Student: The target is the bacterial sporulation transcriptional regulator SpoIIID: MQDYIEQRVVEIGKYILATRATVRQVARFFGVSKSTVHKDVTDRLPRINQKMAKEVKKVLEHNKAERHLRGGEATRQKFLRLRQKST

The starting nanobody is: QVQLQESGGGLVQAGGSLRLSCAASRSDISFDLMNWYRQPPGMQRELVATITALGYTSYADSVKGRFTISRDRARNTVYLQMNSLKPEDTGVYYCNAIYVDDPTGRVYNYWGQGTQVTVSS

Co-folded model of the target and the binder:
């Protein structure tokens, strides 16, 4: 596996955990397709860091549930408000 | 706890420039994400710019082309170069750094105290 691809996969995973971004938002931010984001987090990330992959999956599943109600913006705003208390 | 310290704020005339700096108290932490937020008077805090460990960046539409986020990995410091400043850019600017622990996936979120930027017409 190329070091660049592995670095991108891990950084995408960390970005999702840090921001709770949707797949579409991640794809836009990193300049890759949504299918590339899916492959990175579902196929590649588990082979690199299984624990991180499980946490990323939880975020993506939560975002999918929120999309049926309101949309990914609501999830990002809730995350930003909660993070203010951690400092 | 990691402490973040912003500097470089102040009073500047419209059209002017400022450079904000944010230094972490620990040089041994490699942050995965560093952000600048701002809180205009009477408004909610809003994201201004983002930089990742690999150097990916993003900007709010209102600041694109005028602001540049960068980092100095050796000094564990993030910068915000603010050019062509407008009165609408007035607010408290907060540094935010996020560390994601590789073994666990846990997210650690750190905020600075903020630095005032005032842009006079």

How does it sit on the target?

Tutor: It lies against a mostly helical surface. Numbering each chain sequentially, the binder's CDR2 hydrogen-bonds to target Glu11 and Tyr4 and rests on Phe29 and Phe30. Binder Asp32 in CDR1 and Asp102 in CDR3 form salt bridges with target Lys14, while nearby hydrophobic side chains cover target Tyr15, Leu17 and Ala18. All structures and binding outcomes here are computed, and none has been tested by experiment.

Student: Binder Pro103, in CDR3, only grazes target Lys51. What does p.Pro103Ala do?

Tutor: It ranks better than the starting design and becomes the current lead. Alanine grazes Lys51 too, so the contacts don't explain the gain. Removing proline's backbone constraint may let the loop settle more comfortably.

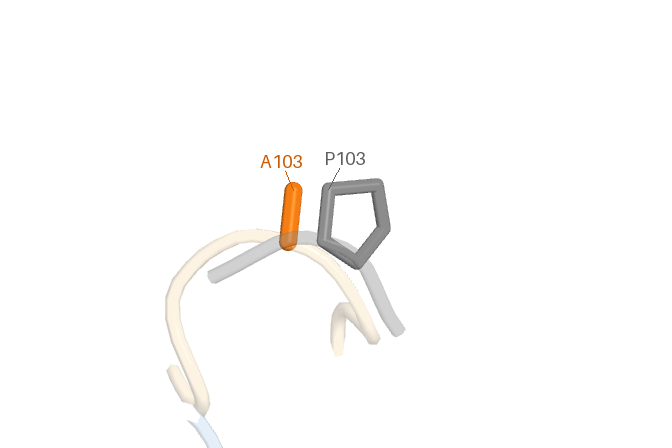
The p.Pro103Ala site, with no target residue near enough to draw; close-ups show old side chains in gray, new ones in orange and target residues in blue. Throughout, dashed lines are the polar contacts of just the one model drawn; the discussion ignores those that don't recur across predictions.

Student: What about p.Leu33Ile/p.Tyr56Leu? Leu33 in CDR1 lies against target Tyr15, and Tyr56 in CDR2 against target Phe29 and Phe30.

Tutor: That mutant scores below the current lead and is dropped. Ile33 keeps Tyr15 and adds target Ala18, while Leu56 still meets both phenylalanines. The contacts offer no clear cause, and neither substitution can be blamed individually.

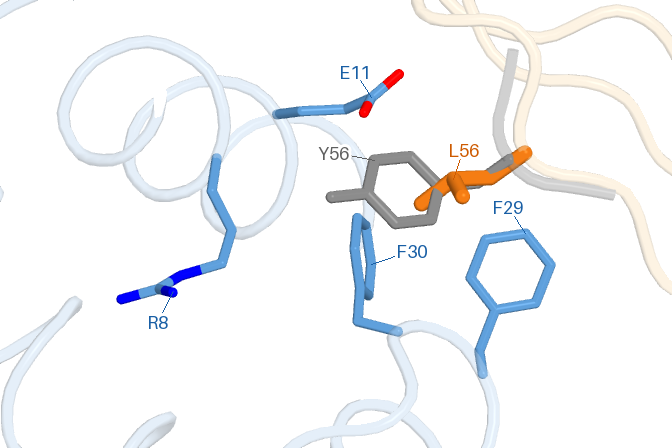
The p.Tyr56Leu substitution with target Arg8, Glu11, Phe29 and Phe30.

Student: In CDR3, Val100 rests on target Lys14 and Leu17, and Thr104 brushes target Glu55. How does p.Val100Gln/p.Thr104Tyr fare?

Tutor: It is predicted to destabilize the complex greatly, and no reliable binding pose emerges. Glutamine may be too long and polar for valine's place, or tyrosine too bulky for the loop. Both are discarded.

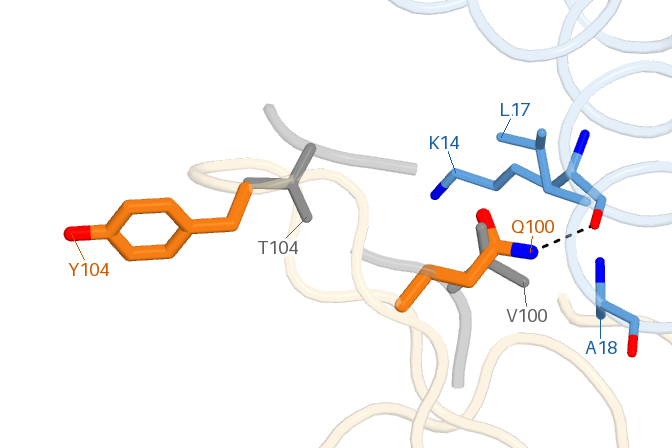
The p.Val100Gln/p.Thr104Tyr substitutions with target Lys14, Leu17 and Ala18.

Student: Ile98, also in CDR3, sits against target Ala18. What happens with p.Ile98Asp?

Tutor: It ranks about level with the current lead, which stays. Asp98 still touches Ala18 and forms a salt bridge with target Arg83. Binder Tyr37 gains hydrogen bonds to Arg83 and the target's Leu80 backbone, and binder Gln44 gains one to target Arg81. The cost of stripping water from these polar groups may cancel their benefit.

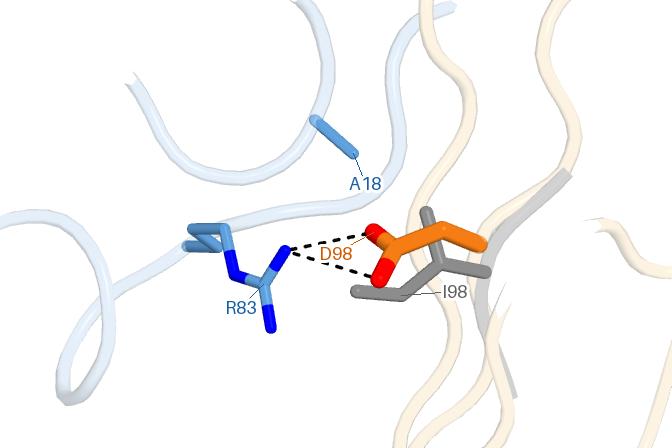
The p.Ile98Asp substitution with target Ala18 and Arg83.

Student: And p.Thr50Trp, where the CDR2 threonine touches target Phe29?

Tutor: This mutant is far inferior by the score, so threonine stays. Tryptophan still contacts Phe29 but finds no new partner. Pairing aromatic rings can be favorable, but this one is probably too large for the space.

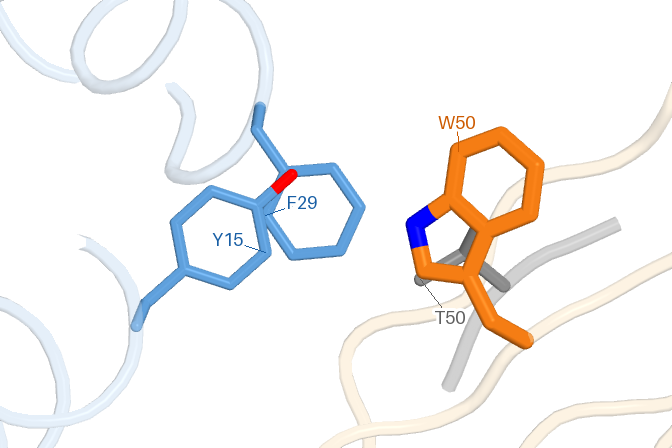
The p.Thr50Trp substitution with target Tyr15 and Phe29.

Student: Binder Asp32 makes a salt bridge with target Lys14, and Val100 lies against that lysine and target Leu17. What comes of p.Asp32Ala/p.Val100Ala?

Tutor: It scores far below the current lead and is rejected. Its position on the target becomes uncertain. Removing both a charge partner and a nonpolar contact from Lys14 plausibly undermines the site, though their shares can't be separated.

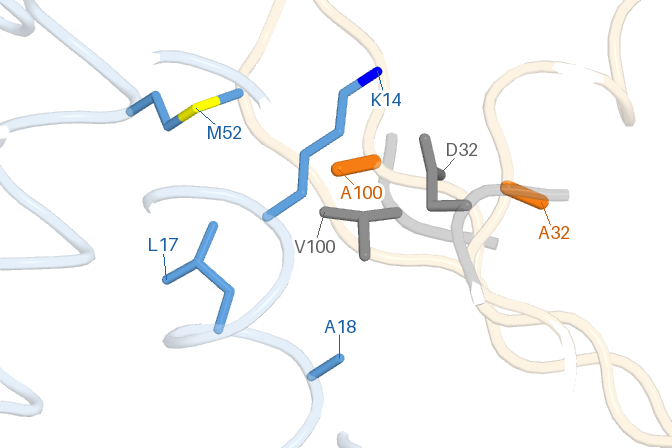
The p.Asp32Ala/p.Val100Ala substitutions with target Lys14, Leu17, Ala18 and Met52.

Student: In CDR2, Thr52 hydrogen-bonds to target Glu11 and touches Phe29, while Tyr56 covers target Phe29 and Phe30. What about p.Thr52Lys/p.Tyr56Val?

Tutor: The pair ranks much worse, yields no dependable model of the complex and is set aside. Lysine might seem a natural partner for Glu11, but its long, charged side chain may not fit where compact threonine sits. This mutant alone can't distinguish that from an effect of valine.

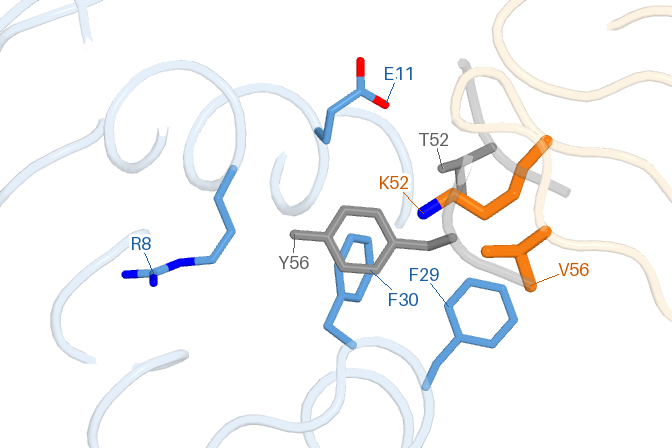
The p.Thr52Lys/p.Tyr56Val substitutions with target Arg8, Glu11, Phe29 and Phe30.

Student: How about p.Leu33Ile/p.Asn109Arg? Leu33 contacts target Tyr15, and Asn109 in CDR3 only skims target Arg83, Gln84 and Lys85.

Tutor: This combination is predicted to stabilize the complex, and both substitutions enter the current lead. Ile33 keeps the Tyr15 contact, and Arg109 hydrogen-bonds to the backbone of target Ala18. Arginine's reach offers a plausible explanation, but its contribution isn't isolated.

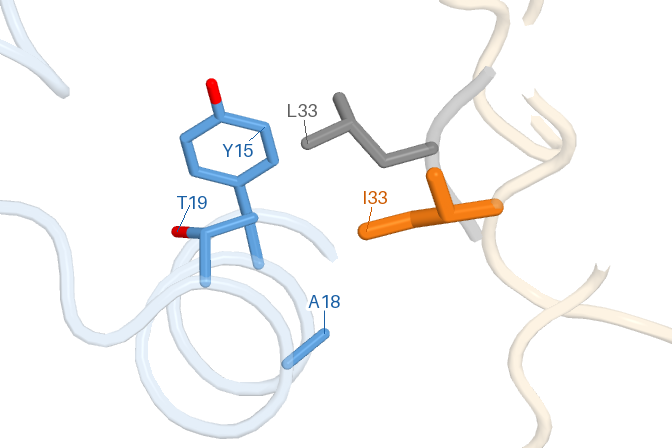
The p.Leu33Ile substitution with target Tyr15, Ala18 and Thr19.

Student: In CDR3, Asp101 has no consistent target contact, and Gly105 barely reaches target Leu17. What does p.Asp101Ser/p.Gly105Ala give?

Tutor: It scores above the current lead and replaces it. Ala105 nestles against target Met52 and Glu55, Ser101 brushes Met52, and binder Val100 gains a backbone hydrogen bond to target Lys14. The added methyl group and the lost charge may together help the loop lie closer.

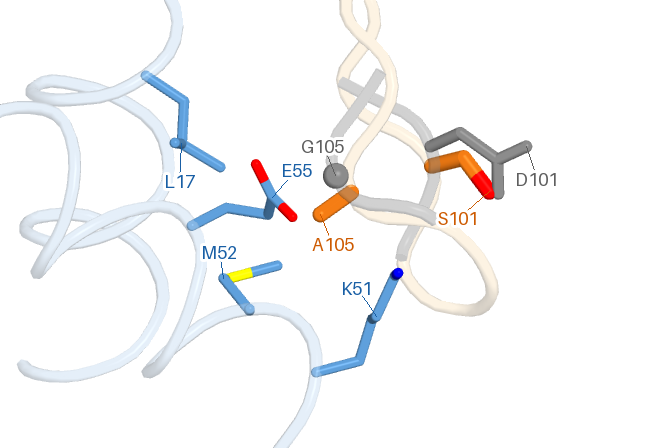
The p.Asp101Ser/p.Gly105Ala substitutions with target Leu17, Lys51, Met52 and Glu55.

Student: Binder Tyr56 still rests on target Phe29 and Phe30. What is the effect of p.Tyr56Phe?

Tutor: The score hardly moves, so tyrosine is kept. Phenylalanine meets the same two rings, suggesting that the hydroxyl contributes little here.

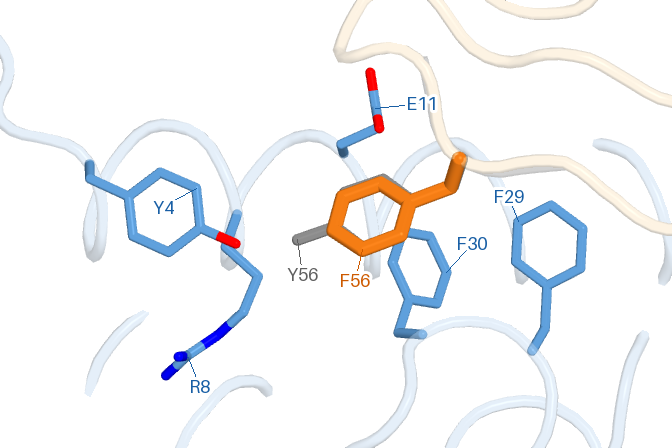
The p.Tyr56Phe substitution with target Tyr4, Arg8, Glu11, Phe29 and Phe30.

Student: And p.Thr57Glu/p.Ile98Val? Thr57 in CDR2 grazes target Phe29, while Ile98 sits against target Ala18.

Tutor: It ranks alongside the current lead and isn't adopted. Glu57 remains at the edge of Phe29, and the shorter Val98 now only brushes Ala18. Neither position seems to supply much through these contacts.

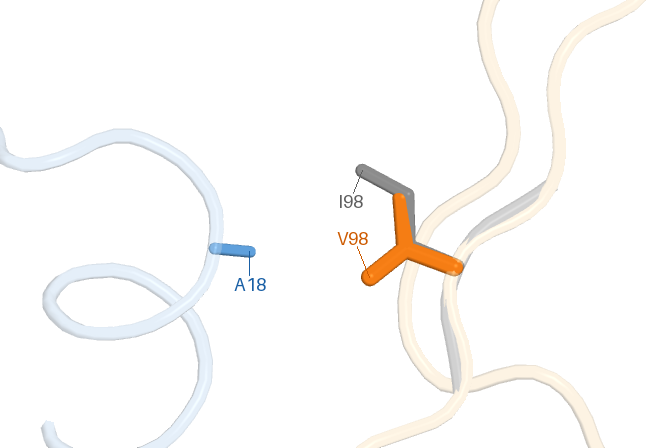
The p.Ile98Val substitution with target Ala18.

Student: Through their backbones, Ala53 in CDR2 hydrogen-bonds to target Glu11 and Asp102 in CDR3 to target Asn49. Asp102 also forms a salt bridge with target Lys14. How does p.Ala53Asp/p.Asp102Asn compare?

Tutor: By the score it is neither superior nor inferior, and the current lead stands. Both backbone bonds survive, although Asp53 brings a like charge close to Glu11. Asn102 hydrogen-bonds to Lys14, so a neutral partner may suffice there while binder Asp32 supplies the charge.

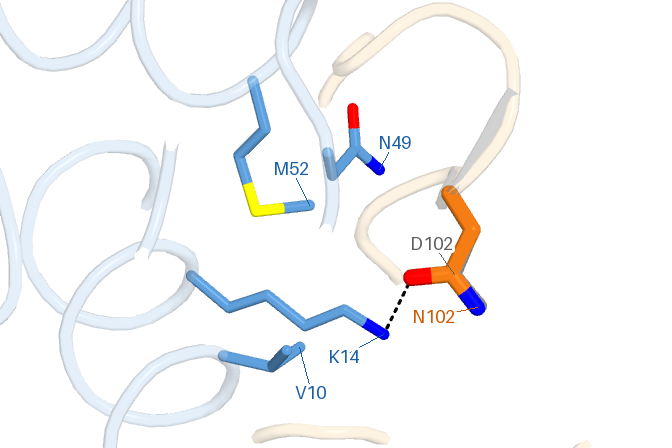
The p.Asp102Asn substitution with target Val10, Lys14, Asn49 and Met52.

Student: What if binder Ile98, against target Ala18, is changed by p.Ile98Lys?

Tutor: That ranks worse and is discarded. Lys98 hydrogen-bonds to the Ala18 backbone and binder Val100 picks up target Leu17, but binder Arg109 loses its own bond to Ala18. The two long, positive side chains probably compete for one site, a problem that aspartate and valine would not pose.

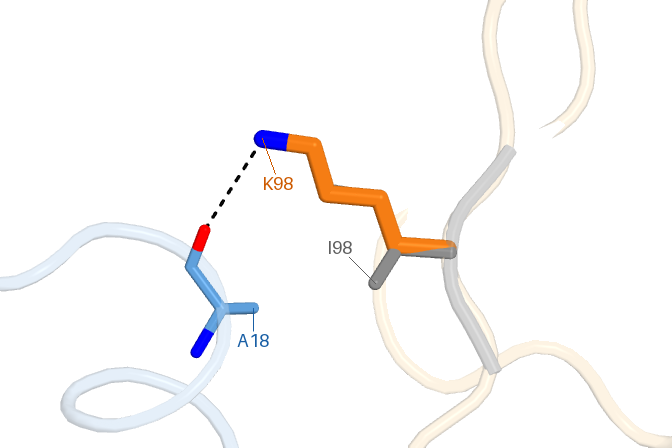
The p.Ile98Lys substitution with target Ala18.

Student: What about combining p.Tyr56Phe/p.Ile98Val, at the binder's contacts with the target's phenylalanine pair and Ala18?

Tutor: Predicted stability is essentially unchanged, and neither is carried forward. Phe56 keeps both rings and Val98 loosens its contact with Ala18, just as in the earlier mutants.

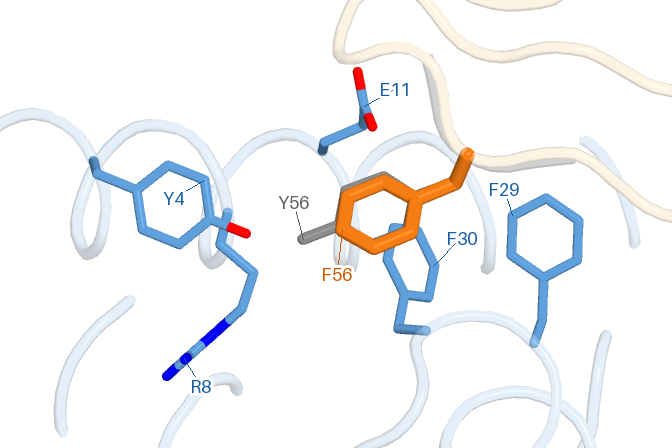
The p.Tyr56Phe substitution with target Tyr4, Arg8, Glu11, Phe29 and Phe30.

Student: And p.Tyr56Val alone, replacing the ring that lies on target Phe29 and Phe30?

Tutor: It scores about the same as the current lead, which is retained. Valine reaches both phenylalanines, so an aromatic ring appears unnecessary. This points toward Lys52 as the trouble in p.Thr52Lys/p.Tyr56Val, although the binder has changed elsewhere since then.

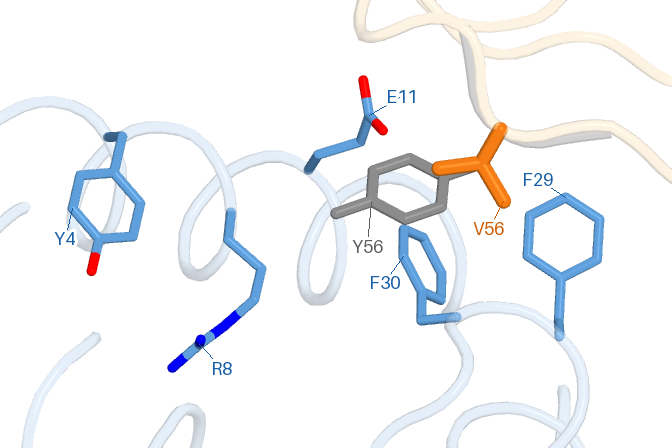
The p.Tyr56Val substitution with target Tyr4, Arg8, Glu11, Phe29 and Phe30.

Student: How does p.Thr52Val/p.Tyr56Phe do? Thr52 bonds to target Glu11, and both binder residues touch target Phe29.

Tutor: It ranks roughly even, leaving the current lead in place. Val52 gives up the Glu11 hydrogen bond and lies against target Tyr15 and Phe29, while Phe56 keeps its contacts. Binder Ala53 also loses its bond to Glu11, but binder Leu54 gains contact with target Arg8. New packing may offset the lost bonds, suggesting that compact size matters more at position 52 than a hydroxyl.

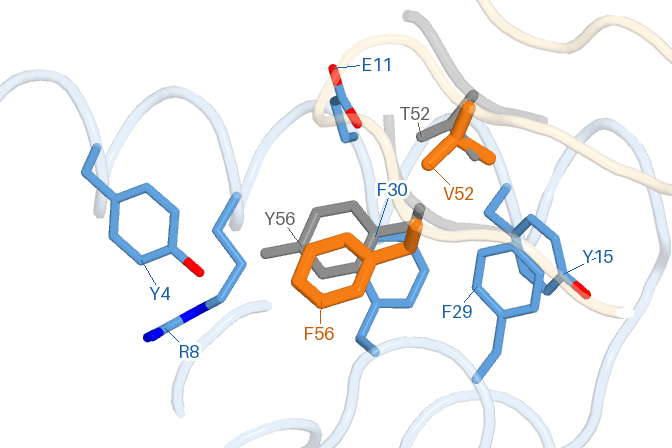
The p.Thr52Val/p.Tyr56Phe substitutions with target Tyr4, Arg8, Glu11, Tyr15, Phe29 and Phe30.

Student: Which design is best overall?

Tutor: The one carrying p.Leu33Ile/p.Asp101Ser/p.Pro103Ala/p.Gly105Ala/p.Asn109Arg. It ranks far better than the start, and its interface is predicted with confidence.

Its sequence is: QVQLQESGGGLVQAGGSLRLSCAASRSDISFDIMNWYRQPPGMQRELVATITALGYTSYADSVKGRFTISRDRARNTVYLQMNSLKPEDTGVYYCNAIYVSDATARVYRYWGQGTQVTVSS

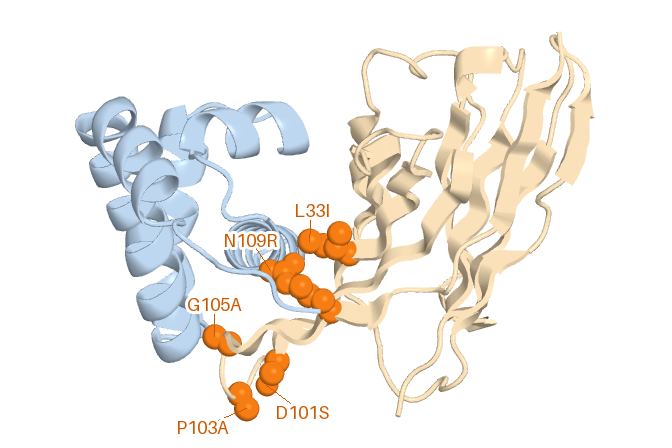
The whole final complex, with the target in pale blue, the binder in pale orange and side chains that differ from the start as orange spheres.

Student: So what does this target want from a binder?

Tutor: The predictions favor surrounding target Lys14 with acidic binder Asp32, nonpolar Val100, and aspartate or asparagine at 102. CDR2 offers backbone hydrogen bonds to target Glu11 and covers the phenylalanine pair, with compact residues at 50 and 52 and tyrosine, phenylalanine or valine at 56. Binder Ile33 covers target Tyr15, and Val107 covers target Leu17.

In CDR3, they favor alanine over proline at 103, small Ser101 and Ala105 beside target Met52, and Arg109 reaching the target's Ala18 backbone, though only Ala103 is assessed alone. They argue against tryptophan at binder position 50, lysine at 98 alongside Arg109, and probably lysine at 52. Both double mutants that replace Val100 score very poorly, so it is safest kept, together with Asp32.